Client: My target is the 16S rRNA dimethyltransferase RsmA from Pasteurellaceae: MNSKKHLGHTARKRFGQNFLHDDNVIQGIVAAIYPQKDQFLVEIGPGLGALTEPVGELVDHLTVVELDRDLAERLRHPFLHHKITVIETDAMQFDFAQLYQEAKLAEKNQKMRVFGNLPYNISTPLMFHLFKYHDCIQDMHFMLQKEVVKRLCAGPNSKAYGRLTIMAQYFCQVMPVLEV

My starting design is a 65-residue minibinder: MRPRLEGRFKNYEFEVWLDDDGIPHFTIRAVGDSDLDDDDIEELIRLVLKAMLQLAELAARARAR

Predicted complex (target, then binder):
Amino acid sequence: MNSKKHLGHTARKRFGQNFLHDDNVIQGIVAAIYPQKDQFLVEIGPGLGALTEPVGELVDHLTVVELDRDLAERLRHPFLHHKITVIETDAMQFDFAQLYQEAKLAEKNQKMRVFGNLPYNISTPLMFHLFKYHDCIQDMHFMLQKEVVKRLCAGPNSKAYGRLTIMAQYFCQVMPVLEV
Amino acid sequence: MRPRLEGRFKNYEFEVWLDDDGIPHFTIRAVGDSDLDDDDIEELIRLVLKAMLQLAELAARARAR
């Protein structure tokens, strides 16, 4: 038995997986996404499937894009009986136009609806990547953890913040924090 | 009353809000056809994140009361 289970638990904690465990939070998010049965939904970074299962119960088809092999295999587990398509890849490398074409969405006069709970390290680059496919996408609905927002606004006071300095300076300088 | 901000850039509308648990949400929706170049995409993302930071500040002020 290897340490994958332990690393998965640690990763959940470090990436704010607490959202994904609270049923009230999950139900509020699903309601805000407002999935409709015939819509083509794409989830970015489903994790352990906290949003995947309730959304999948509401729609005929749900596609999920997951980088982590162990998480992707969990989503393919036979216990999940919904029509969930799991694509194991880096969403930053994924060709969403190919998915659009293979699902024949233009023929159905549909576009993709994209959603996800974004960790701090991929939010801006992922949005930039997705917008290159804007012609294929109807809307996007993303949640950001409070810890991500706090880190972006905290300024250069921690060592981990150094990698986010360009993003934080870019966004915080454009949106200066106003005095109350 | 939940804080909510809205914006538009070209043929895209966006909304940002804090839910009852204080989690920021954002949505971006196409309201027509538009060609976005890289500068347009960067501006749209900047406007959305700017709105989310404004909401975080409003929430922080409300909690301090």

Where does it sit?

Consultant: Its third strand pairs with the target strand spanning M140 to L144, while its helix covers the target's M127, F128 and F131. The structures and outcomes I describe are computed predictions, plausible but not confirmed by measurement. Each candidate is compared with the parent, the best design up to that point.

Client: What happens with I28L, E42Q, L44M and K50L in the binder?

Consultant: Together they are predicted to be harmful. L28, Q42 and L50 gain packing against the target's M140, F128 and A168, respectively, but the binder shifts and its F26 leaves target L144. Poorer seating of the strand may outweigh the gains, though no single substitution can be blamed.

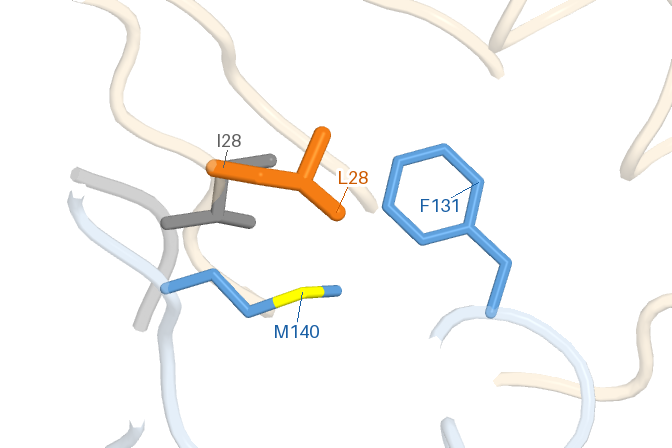
I28L beside target F131 and M140, with the old side chain gray, the new one orange and target residues blue. Only one of the repeated predictions is pictured each time, with dashes for its possible hydrogen bonds; the discussion ignores those that don't recur across predictions.

Client: And P24L, I28V, A30F and A56I?

Consultant: This candidate is predicted to be very helpful and becomes the parent. F30 keeps alanine's backbone hydrogen bond and adds packing against the target's F131, H134, I137 and M140. L24 and I56 both reach target K146 and V149, while V28 preserves its predecessor's contacts. Burying more nonpolar surface at both ends of the strand probably helps, but the four share the credit.

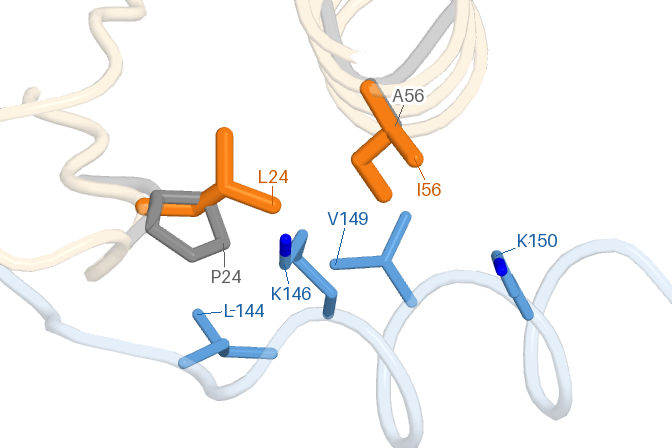
P24L and A56I near target L144, K146, V149 and K150, with the old binder overlaid on the new pose.

Client: What about L24F?

Consultant: It is predicted to be harmful, so L24 stays. Phenylalanine retains leucine's contacts and even adds packing against target L144. The contacts don't explain the loss; perhaps the rigid ring fits less comfortably.

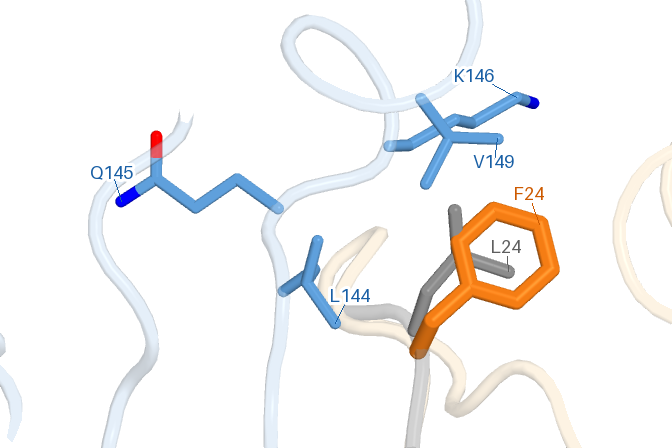
L24F among target L144, Q145, K146 and V149.

Client: Does D38N matter?

Consultant: The prediction is harmless, with no gain, so it isn't kept. Both side chains rest against target F128, suggesting that this contact needs no negative charge.

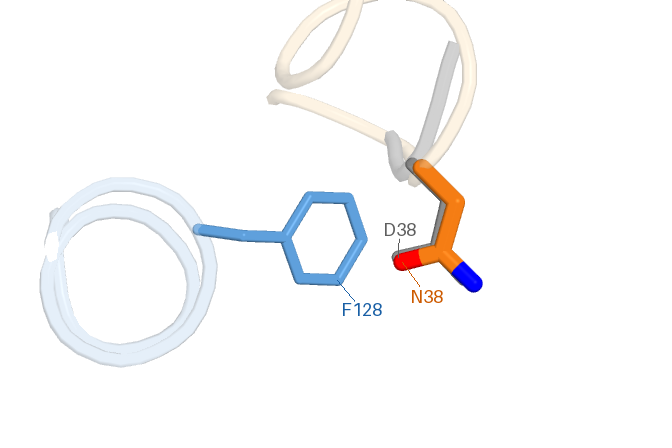
D38N beside target F128.

Client: How does I45S fare?

Consultant: This substitution is predicted to be harmful. Isoleucine touches the target's M127, F128 and F131; serine loses M127, and the binder shifts. A small polar side chain probably covers this oily patch poorly, and burying a hydroxyl costs it its hydrogen bonds to water.

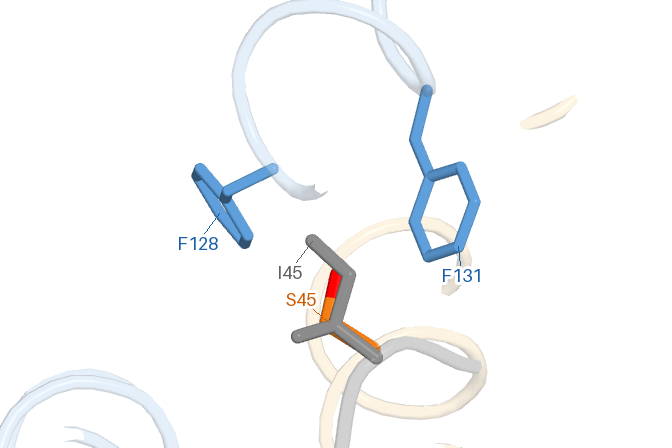
I45S beside target F128 and F131.

Client: And L36G, in the loop?

Consultant: It is predicted to be harmless, leaving the parent in place. Leucine's packing against target H134 gives way to a backbone hydrogen bond with the same residue, which may compensate.

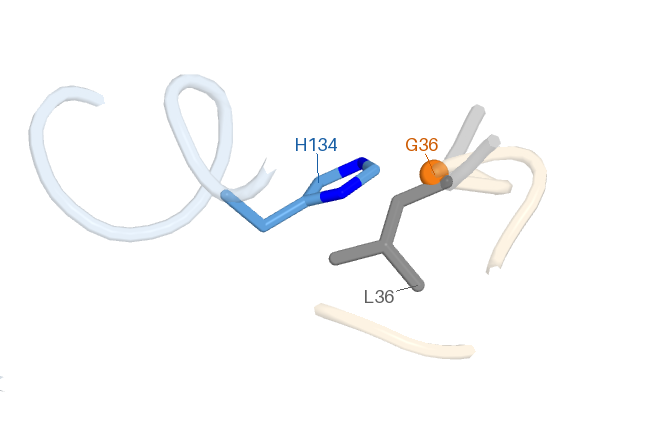
L36G next to target H134.

Client: What of L24S, R29L, I41A and I45L together?

Consultant: That combination is predicted to be very harmful. No reliable placement of the binder emerges, so its contacts are unknown. In the parent, L24 lies against target K146 and V149, and I41 and I45 against target F128 and F131. Trimming nonpolar side chains in both regions could be the cause, but the individual effects can't be separated.

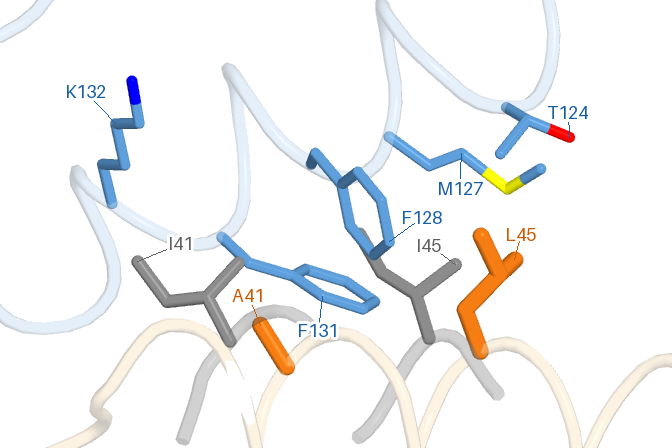
I45L and I41A with target T124, M127, F128, F131 and K132.

Client: What does L5D do?

Consultant: It is predicted to be harmless, without improving on the parent. Neither residue makes a lasting target contact from this spot on the first strand, which may explain the tolerance despite a shifted pose.

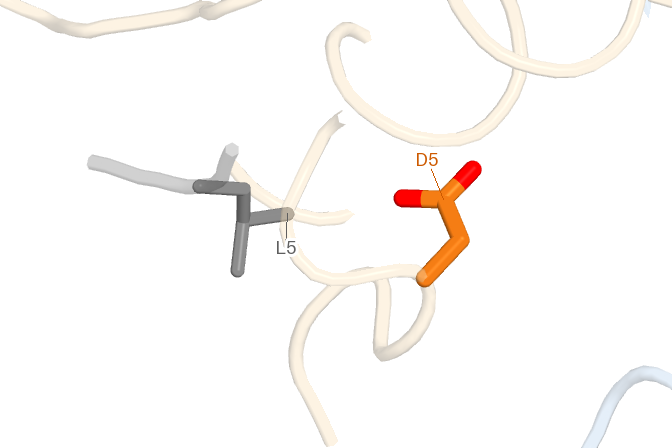
L5D, with no target residue close enough to be drawn.

Client: Suppose I combine I45V, Q54E, E57R and A62R.

Consultant: The set is predicted to be harmless but no better. V45 reaches the same three target residues as isoleucine, plausibly because it remains branched and nonpolar. R57 settles against target Y161, while E54 and R62 have no persistent partner on the target.

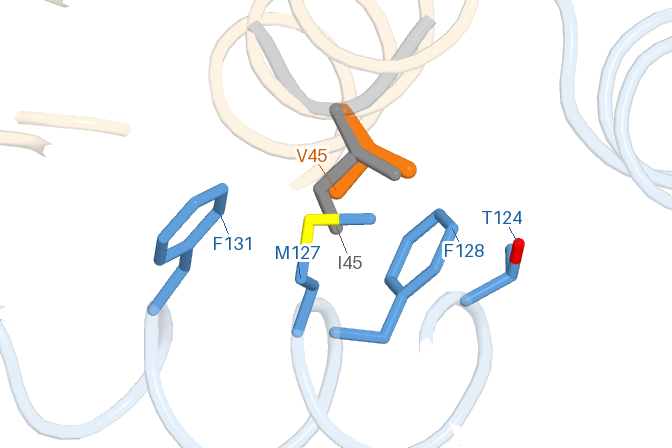
I45V facing target T124, M127, F128 and F131.

Client: How about R4K, Q54E, I56F and A64R?

Consultant: These too are predicted to be harmless, and the parent stands. F56 loses isoleucine's contact with target K150 but keeps K146 and V149, so another hydrophobic residue seems acceptable here. The other three don't engage the target consistently.

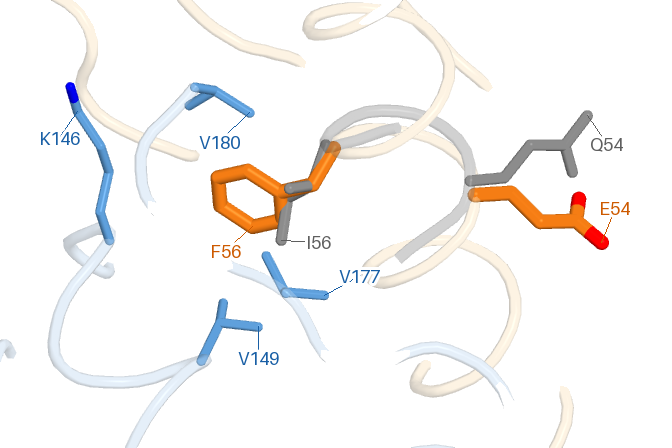
I56F and Q54E with target K146, V149, V177 and V180.

Client: And D35R?

Consultant: It is predicted to be helpful, and this candidate becomes the parent. Arginine, like aspartate, only grazes target H134. However, the pose shifts: the backbone of binder L36 now hydrogen-bonds to H134, and binder L49 meets target M127. The benefit may therefore be indirect, through how the loop and helix settle.

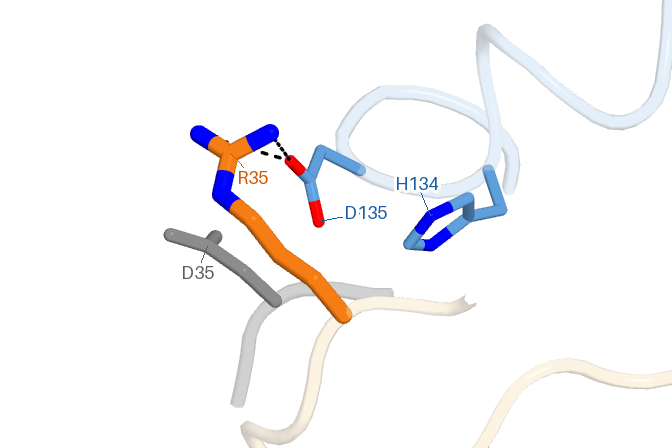
D35R near target H134 and D135.

Client: What follows from F9I, E43Q, L55V and I56R?

Consultant: The group is predicted to be harmful. Of these positions, only 56 is in steady contact, and arginine there abandons target K146 and V149 for C153. Losing isoleucine's nonpolar packing is a reasonable explanation, though the other substitutions could contribute.

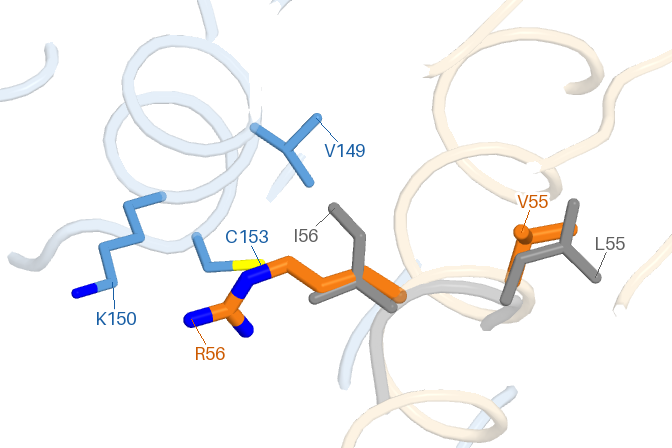
I56R and L55V near target V149, K150 and C153.

Client: What about F9H, H25F, L58I and A62L?

Consultant: This candidate is predicted to be harmless, roughly level with the parent, and isn't adopted. Binder position 25 trades a hydrogen bond to target H141 for packing against target V25 and I29, and H9 reaches target F171 and C172. Gains and losses may cancel; positions 58 and 62 stay off the interface.

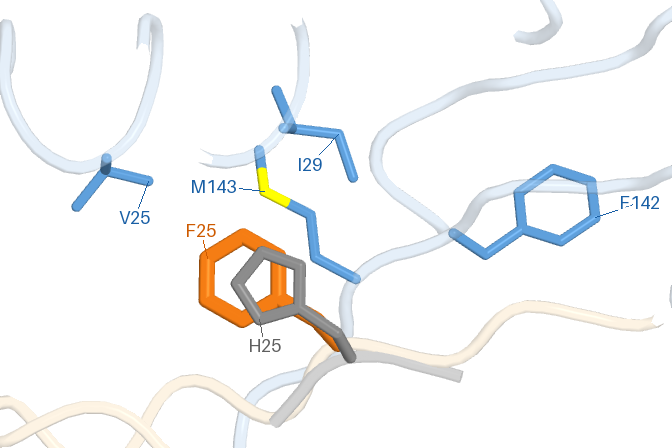
H25F among target V25, I29, F142 and M143.

Client: What does I45V do alone?

Consultant: Alone it is predicted to be harmless, with no advantage, so I45 remains. Valine keeps the target's M127, F128 and F131 and adds F171. Set against serine, this suggests the position can lose a little bulk provided it stays hydrophobic.

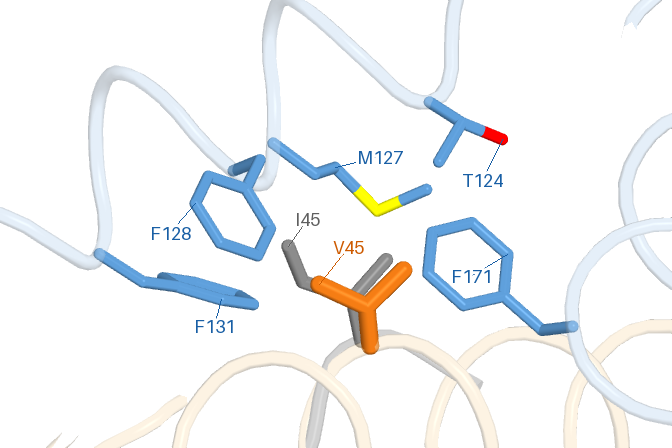
I45V with target T124, M127, F128, F131 and F171.

Client: And L18D?

Consultant: That is predicted to be very harmful. Leucine has no regular target contact, whereas aspartate forms a salt bridge with target K146, so the contacts alone would mislead. L18, on the second strand, may support the binder's own core, where a charge could disturb the fold that presents the interface.

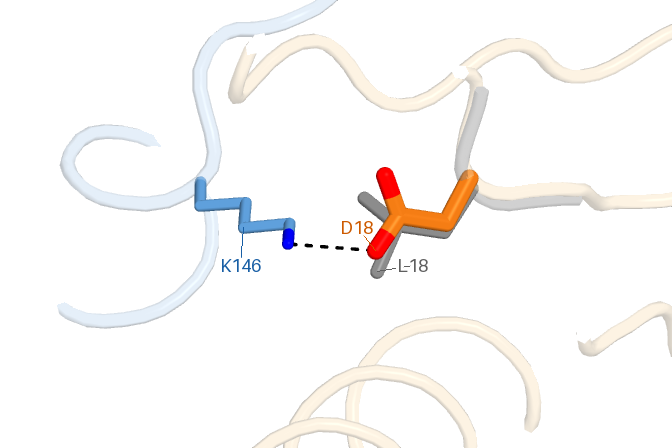
L18D beside target K146.

Client: How do L5A, D21H, K50Q and R63A fare?

Consultant: They are predicted to be harmless, though not worth carrying forward. H21 lies against target V25 as aspartate does, Q50 loosens lysine's contact with target L164, and the two alanines make little or no contact. These positions look peripheral.

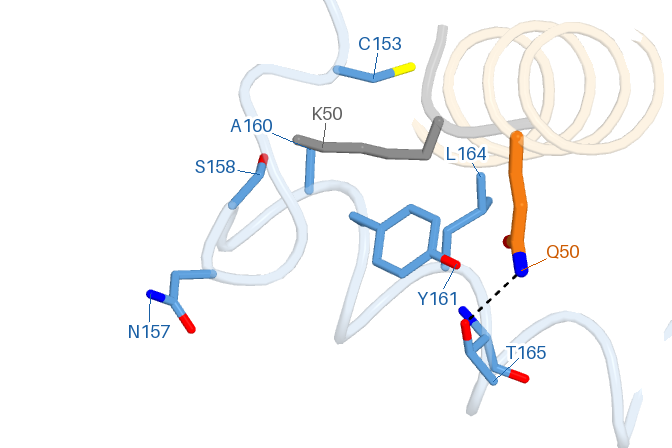
K50Q with nearby target residues, including Y161, L164 and T165.

Client: And L18V, R35Y, E43K and I45F?

Consultant: Collectively they are predicted to be very harmful. F45 keeps target M127 and reaches T124, but gives up F128 and F131, suggesting the ring is too bulky for isoleucine's place. The other three make no stable target contact, but replacing L18 and R35 may matter too, so F45 can't take all the blame.

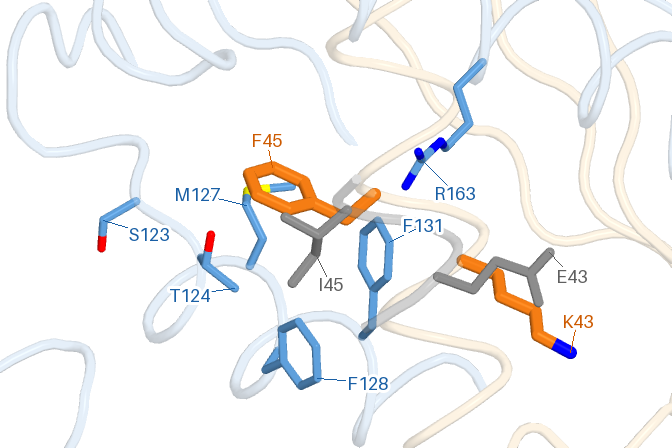
I45F and E43K with target S123, T124, M127, F128, F131 and R163.

Client: Which design comes out best overall?

Consultant: The one carrying P24L, I28V, A30F, D35R and A56I, which is predicted to be far better than the start and has a confidently modelled interface: MRPRLEGRFKNYEFEVWLDDDGILHFTVRFVGDSRLDDDDIEELIRLVLKAMLQLIELAARARAR

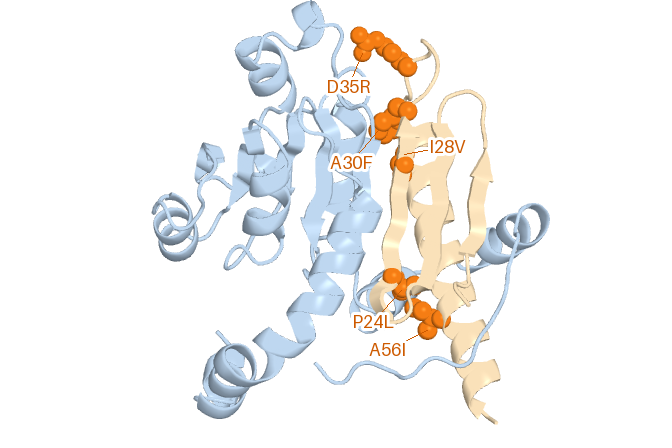
The final complex, with the target pale blue, the binder pale orange and side chains that differ from the start as orange spheres.

Client: So what does this target want from a binder?

Consultant: The predictions favor a paired strand flanked by hydrophobic packing. Binder positions 24, 26, 28 and 30 make backbone hydrogen bonds to the target's L144, F142, M140 and Q138, respectively. Leucine is preferred over phenylalanine at 24, while an aromatic ring at 30 covers the patch around target F131 and I137, although its benefit is seen only within a group.

On the binder's helix, they favor nonpolar side chains at 41, 45 and 49, facing the target's M127, F128 and F131, with isoleucine or valine at 45. Isoleucine or phenylalanine appears to suit 56, beside target V149. In the loop, arginine is favored over aspartate at 35.

They argue against serine at 45 and aspartate at 18, and less certainly against phenylalanine at 45, arginine at 56, or shrinking 24 and 41 together. An added contact, even a salt bridge, is not enough reason to keep a substitution.